The site addressed here, on a DUF86 domain-containing protein from Thermus, posed a problem of mixed chemistry. Its largely helical surface placed small aliphatic residues and aromatic rings among arginines and aspartates, so a partner had to cover nonpolar groups while accommodating charges of both signs. The starting design was a minibinder of 87 residues. All structures and binding effects described below were predicted by computation, and none was measured.

Target sequence: MPRELRAYLWDILQAGREVLAFLGEKDFPSFAQDPLLRAAVERKLEVIGEALAQALKHFPDLRESFPEAPRVIAMRNRLIHAYAQVDPAVVYGVVRGHLPELLAKVEARLRGLGEVGE

Starting binder sequence: SEAQDLIDDLEAIASAFIHQRPEFKGMKMKVISMTPKAVEIKLTLKSGKTYRAIFPLTNDKKKNLEKFKEFISKILDKFKELGEVNQ

Predicted starting complex, target first:
């Protein structure tokens, strides 16, 4: 695996784990009422979406490995281009509906390289 | 596109509301068709059983999202009342 791809996947995994840790078991109302938590989650989704976009740009064969990637990339595009805030239910739904399966696939790919197995 | 953004938003909102309800773990919602006046959705339970519903659209995107939150919440409440939950 190219060094650049490994770096993208590592960035995605670390930022994604941070999102899930920040959110923990918090329900949607708790998330929606916490502007600091929303900002932190949104920022990490931007990092994840950018790293995914770069990985797929340089290594397009990965598209089939990460079927969740288009939704996460689209969220990043919304977050960086929107003056008005994205509906917090949409943000929460992307995290709970797509992120765990994406991260599992990213981790499995990195384990094939031995990078995550420490 | 604006149409795909709306589809994505409705599916994300459904995921958020389903996630609140552990009795519906594994349920998924997909938009299966859209016209300017309505969206047809499909809910698939963990069992594989499916349900379809029509959500009417207005001209106001913000109102559509707020109305959809009420719509999906009522559907999930109805499913719980009828015993259509995960085993």
């Amino acid at each position: 695996m190219p060094r650049e791809l490994r770096a993208y996947l590592w960035d995605i995994l670390q930022a994604g784990r941070e999102v899930l840790a920040f959110l923990g078991e918090k329900d949607f109302p708790s998330f929606a009422q916490d502007p600091l938590l929303r900002a932190a989650v949104e920022r990490k989704l931007e990092v994840i979406g950018e790293a995914l976009a770069q990985a797929l740009k340089h290594f397009p064969d990965l598209r089939e490995s990460f079927p969740e990637a288009p939704r996460v990339i689209a969220m990043r595009n919304r977050l960086i281009h929107a003056y008005a805030q994205v509906d917090p239910a949409v943000v929460y739904g992307v995290v709970r509906g797509h992120l765990p399966e994406l991260l599992a696939k990213v981790e499995a790919r990195l384990r094939g390289l031995g990078e995550v197995g420490e | 596109s604006e149409a795909q953004d709306l589809i994505d938003d409705l599916e994300a909102i459904a995921s958020a509301f389903i996630h609140q309800r552990p009795e519906f773990k594994g349920m998924k919602m997909k938009v299966i068709s859209m016209t300017p006046k309505a969206v047809e959705i499909k809910l698939t339970l963990k069992s594989g059983k499916t349900y379809r519903a029509i959500f009417p659209l207005t001209n106001d995107k913000k109102k559509n999202l707020e109305k959809f939150k009420e719509f999906i919440s009522k559907i999930l409440d109805k499913f719980k009342e009828l015993g259509e939950v995960n085993q």

In the starting model, the binder's first helix supplied most of the interface. Its acidic residues paired with target Arg71 and Arg78, its middle lay against target Ala89, Val90, Tyr92 and Gly93, and its far end reached target Asp27, Phe28 and Arg96. The second helix approached Asp87 in a target loop. Each mutant was compared with the parent sequence, meaning the best design at that point.

## A12G in the first helix

The A12G mutant came out far behind the starting design in the prediction. Binder Ala12 had rested against target Val90 and Gly93, whereas with glycine no reliable bound arrangement was obtained. Glycine lacks the methyl group and tends to destabilize helices, so the loss may have reflected poorer packing, a less stable helix, or both. Alanine was retained.

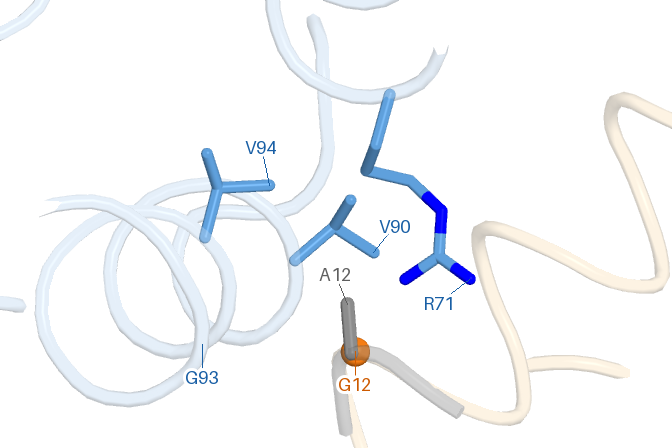
The A12G site beside target Arg71, Val90, Gly93 and Val94, with the old side chain in gray, the new residue in orange and target residues in blue. Throughout, dashed lines are the polar contacts of just the one model drawn; the text counts only contacts that most of the models share.

## D5E near target Arg78

D5E was predicted to boost binding. Binder Asp5, early in the first helix, had only grazed target Arg78, but Glu5 lay against that side chain and formed a salt bridge with it. The charge was unchanged, which suggested that the extra methylene supplied the reach needed for pairing. This mutant became the parent sequence.

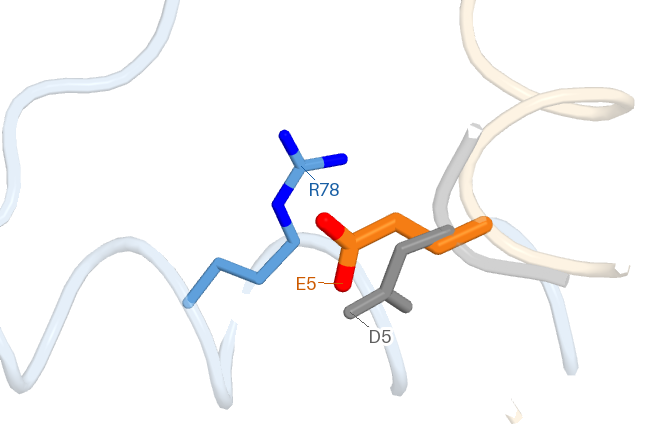
The D5E mutation shown with target Arg78.

## Q20D at the end of the first helix

Q20D was computed to be favorable. In the parent sequence, binder Gln20 had contacted target Phe28 and hydrogen-bonded to its backbone. Asp20 preserved the backbone bond, packed against target Asp27 and Tyr92 instead of Phe28, and hydrogen-bonded to Tyr92. The shorter side chain may have positioned its oxygens well enough to outweigh repulsion from the nearby Asp27. That explanation was tentative, since Gln20 had also bonded to Tyr92 in the starting model. The mutation was carried forward, making D5E/Q20D the parent sequence.

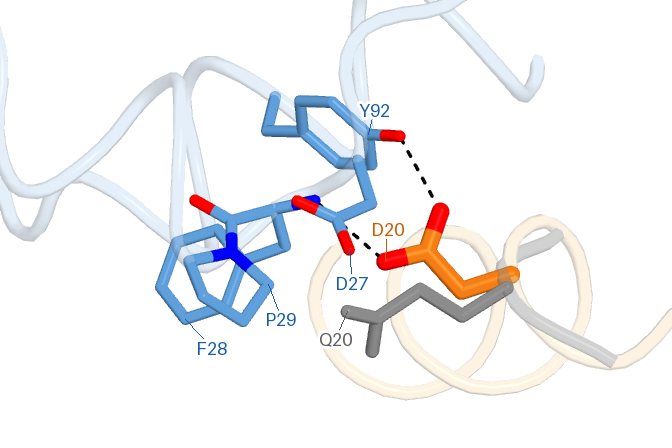
The Q20D mutation among target Asp27, Phe28, Pro29 and Tyr92.

## D20H at the same position

The D20H mutant scored far below the parent sequence. Binder His20 touched target Asp27 and Pro29 but made neither of the aspartate's hydrogen bonds, to the Phe28 backbone and to Tyr92. Relief of the like-charge pairing with Asp27 evidently did not compensate. Both glutamine and aspartate had bonded to the backbone, so the bulkier, more rigid imidazole probably could not adopt the geometry required. Asp20 was kept.

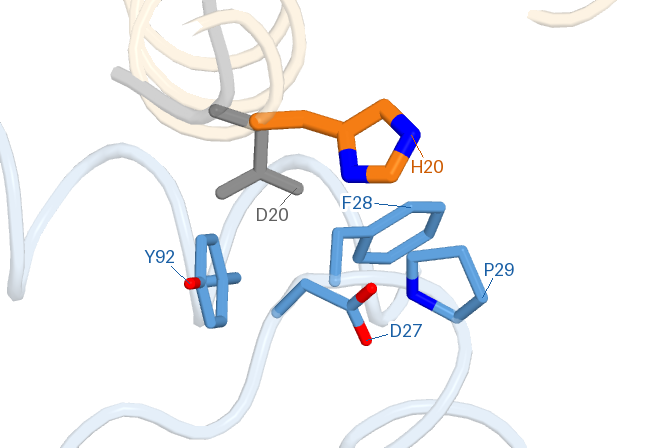
The D20H mutation with target Asp27, Phe28, Pro29 and Tyr92.

## A16V against target Tyr92

A16V was predicted to diminish binding greatly. Binder Ala16, in the first helix, had packed against target Tyr92, and valine added a contact with Phe28. Elsewhere, however, binder Ala12 and Ser15 lost contact with target Gly93, and binder Ile13 with target Ala89. Valine branches at its beta carbon, and this bulk close to the backbone may have pushed the helix off the surface. The mutation was discarded.

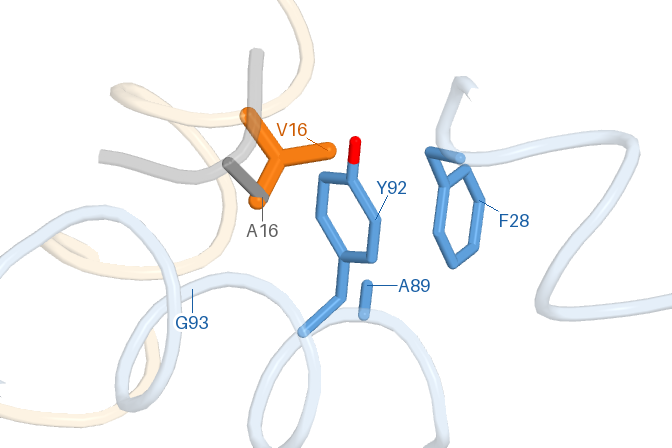
The A16V mutation beside target Phe28, Ala89, Tyr92 and Gly93.

## K69Y in the second helix

With K69Y, the design came out behind in the prediction. Binder Lys69 had formed a salt bridge with target Asp87. Tyr69 hydrogen-bonded to that residue and packed against it, Phe28 and Ala89, while binder Glu66 no longer lay close to Asp87. The broader contact apparently made a poor substitute for the charge pair, and lysine stayed.

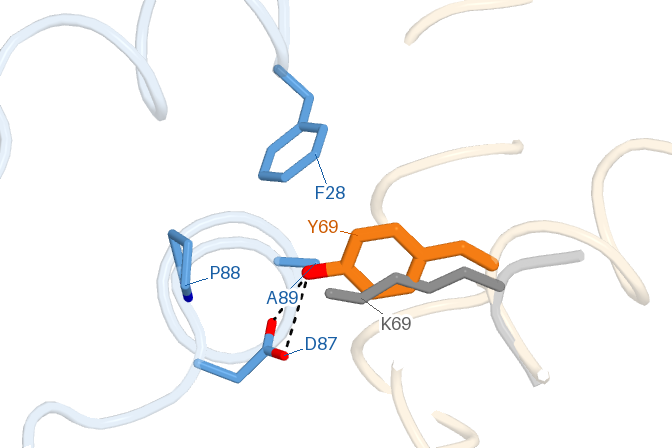
The K69Y mutation with target Phe28, Asp87, Pro88 and Ala89.

## D8E near target Arg71

D8E left predicted binding essentially unchanged. Binder Asp8, in the first helix, had both packed against target Arg71 and formed a salt bridge with it, and Glu8 kept only the packing. The lengthening that had helped at position 5 thus offered nothing where aspartate already reached its partner. The mutation was not adopted.

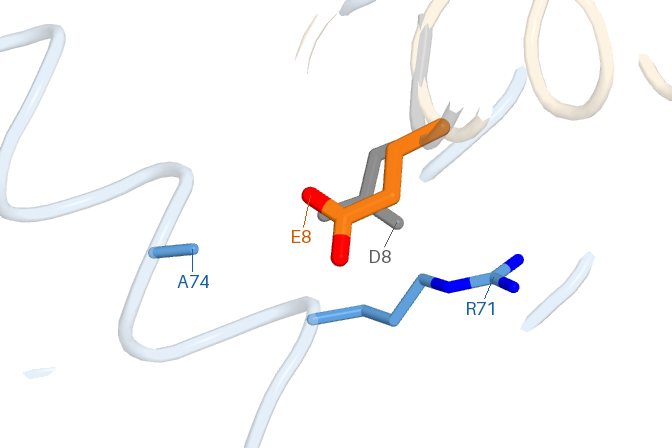
The D8E mutation beside target Arg71 and Ala74.

## E11S near target Arg71

The E11S mutant scored about level with the parent sequence, which was retained. Binder Glu11, a helical turn beyond Asp8, had been salt-bridged to target Arg71, whereas the short, neutral serine scarcely reached it. Either salt bridge to this arginine could therefore be lost with little predicted cost, perhaps because the other acid remained available. Their joint removal was not tested.

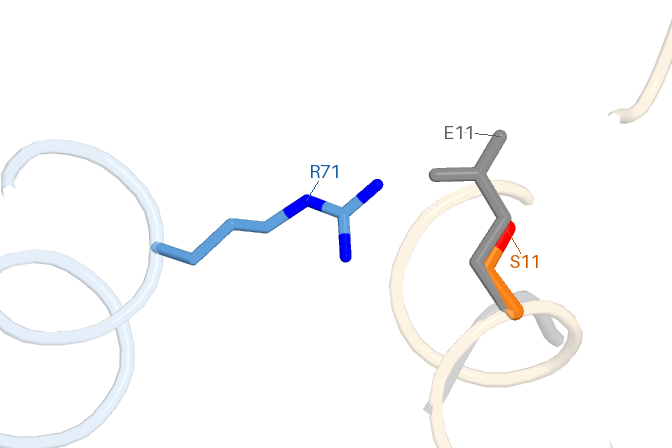
The E11S mutation shown with target Arg71.

## E66Y near target Asp87

E66Y was computed to be neutral. Binder Glu66, in the second helix, had placed a negative charge near target Asp87. Tyrosine removed that charge but found no lasting contact with the target, suggesting that the repulsion had been weak. Glutamate remained in place.

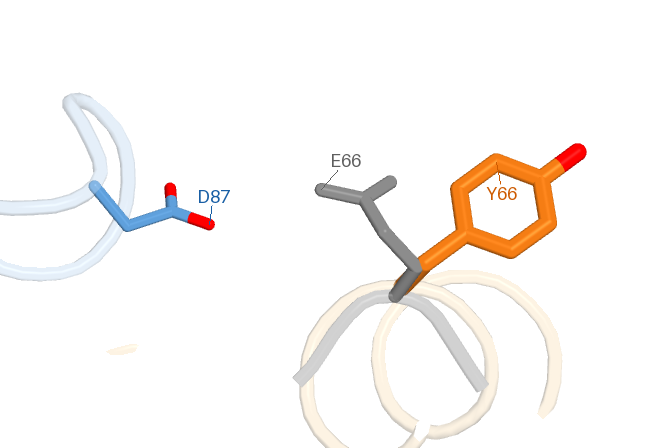
The E66Y mutation shown with target Asp87.

## E66K at the same position

Charge reversal by E66K likewise made no appreciable difference to predicted binding. Binder Lys66 could in principle have attracted target Asp87, which glutamate repelled, but it formed no persistent contact. Complementary charge seemed to be of little use without a geometry that allowed pairing, and the parent sequence stood.

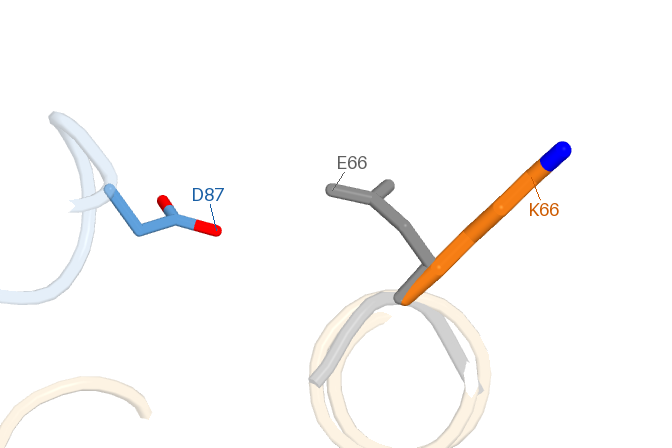
The E66K mutation shown with target Asp87.

## K30E in the first strand

The K30E mutant came out even with the parent sequence in the prediction and was not taken forward. Neither lysine nor glutamate at this position in the binder's first strand engaged the target consistently. The residue was presumably too peripheral for its charge to matter.

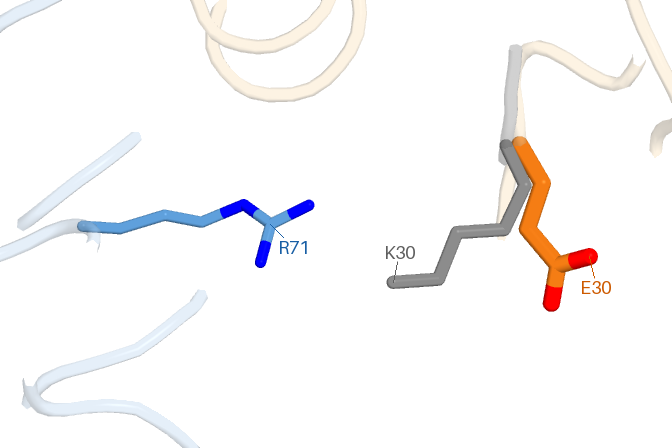
The K30E mutation in relation to target Arg71.

## H19Y against target Tyr92 and Arg96

For H19Y, the computed effect was negligible. Binder His19, late in the first helix, had packed against target Tyr92 and Arg96 and hydrogen-bonded to the arginine. Tyr19 reproduced these interactions. Both side chains combine a flat ring with a hydrogen-bonding group, which plausibly made them interchangeable here. Histidine was kept.

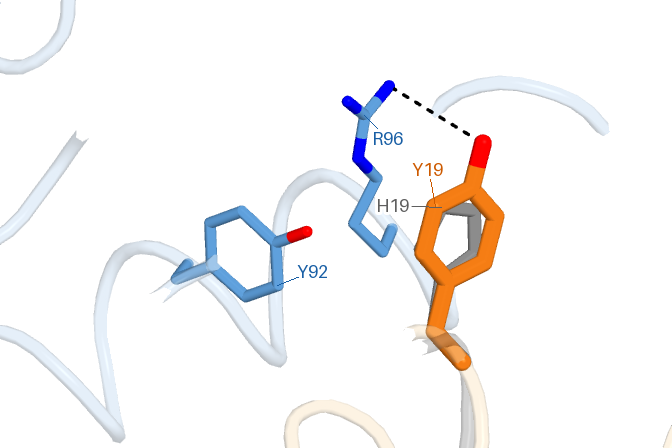
The H19Y mutation with target Tyr92 and Arg96.

## K69L in the second helix

K69L was computed to be strongly unfavorable and was rejected. Binder Leu69 touched target Ala89 but could not replace the lysine's salt bridge to Asp87. The first helix was also affected: binder Ala12 lost contact with target Val90, Ser15 with Gly93, and Asp20 no longer lay near Asp27. Lysine, tyrosine and leucine thus fell in the order of their ability to engage Asp87, by charge pairing, by hydrogen bonding or not at all. This suggested that the interaction helped to seat the binder as a whole.

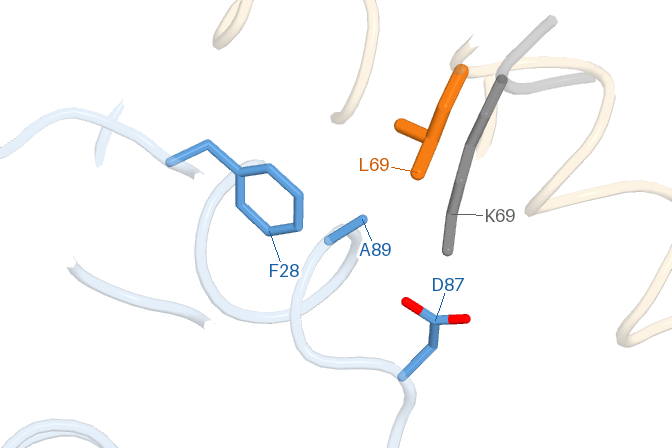
The K69L mutation beside target Phe28, Asp87 and Ala89.

## A16M against target Tyr92

The A16M mutant scored on a par with the parent sequence, so alanine remained. Like valine, binder Met16 added target Phe28 to the existing Tyr92 contact. Unlike valine, it preserved the neighboring packing on target Ala89 and Gly93, although binder Asp20 was no longer close to target Asp27. Size alone therefore could not explain the valine result. A flexible, unbranched chain could probably direct its bulk away from the tightest part of the interface.

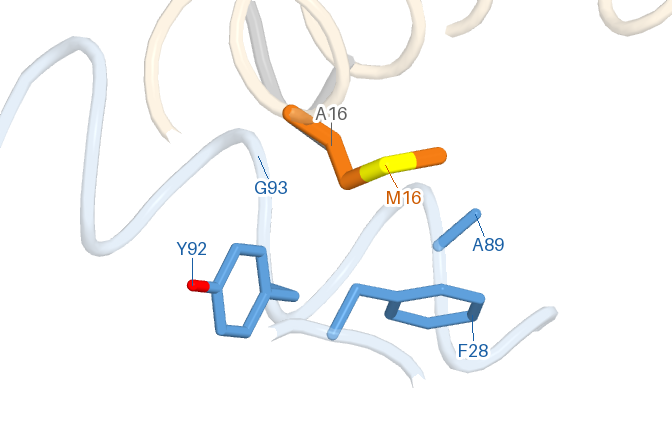
The A16M mutation beside target Phe28, Ala89, Tyr92 and Gly93.

## K30H in the first strand

K30H was predicted neither to boost nor to diminish binding, and it was set aside. Histidine, like lysine and glutamate at this binder position, had no stable contact with the target, consistent with a site outside the interface.

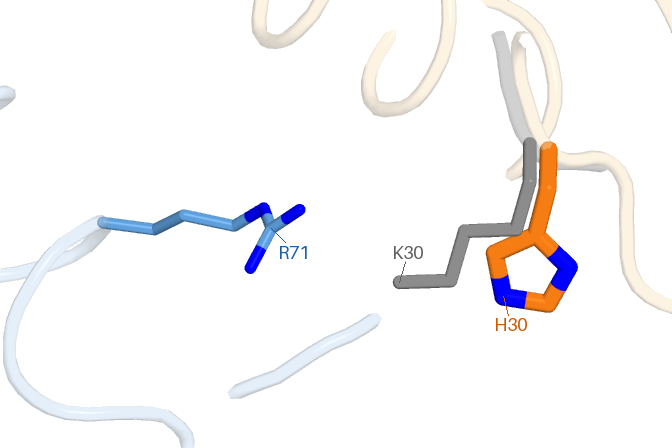
The K30H mutation in relation to target Arg71.

## K61M near target Arg78

With K61M, the prediction hardly moved. Binder Lys61, in the second helix, had held a positive charge near target Arg78. Methionine removed it without establishing a contact of its own. As at position 66, eliminating a nearby like charge brought no evident benefit, and the lysine was retained.

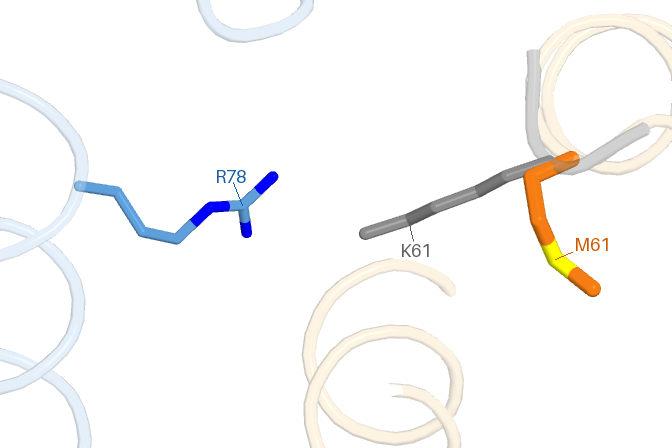
The K61M mutation shown with target Arg78.

## Requirements of the site

The best design overall was D5E/Q20D, which scored far above the starting design and had a confidently predicted interface.

Final binder sequence: SEAQELIDDLEAIASAFIHDRPEFKGMKMKVISMTPKAVEIKLTLKSGKTYRAIFPLTNDKKKNLEKFKEFISKILDKFKELGEVNQ

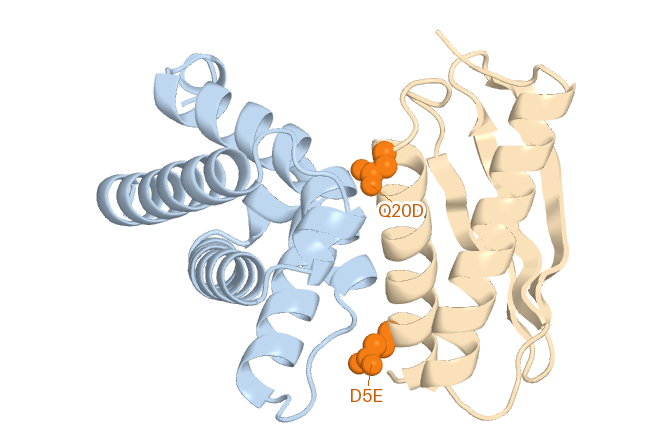
The final complex, with the target in pale blue, the binder in pale orange and the side chains that differ from the start as orange spheres.

The predictions favored a binder helix lying close against target Ala89, Val90, Tyr92 and Gly93, with polar anchors on either side. Binder Ala12 and Ala16 suited this central stretch, alongside the unvaried Ile13 and Ser15, and position 16 also tolerated methionine. At one end, a glutamate at position 5 was preferred for reaching target Arg78, which also paired with binder Asp9. At the other, Asp20 hydrogen-bonded to target Tyr92 and the Phe28 backbone, while either histidine or tyrosine at position 19 served against Tyr92 and Arg96. From the second helix, the predictions favored the positive charge of Lys69 opposite target Asp87.

Binder positions 30, 61 and 66 were indifferent to the substitutions tried, as were positions 8 and 11 when changed singly. The changes to avoid, according to the predictions, were glycine at position 12, beta-branched valine at 16, histidine at 20 and an uncharged residue at 69, even where the replacement gained new nonpolar contacts.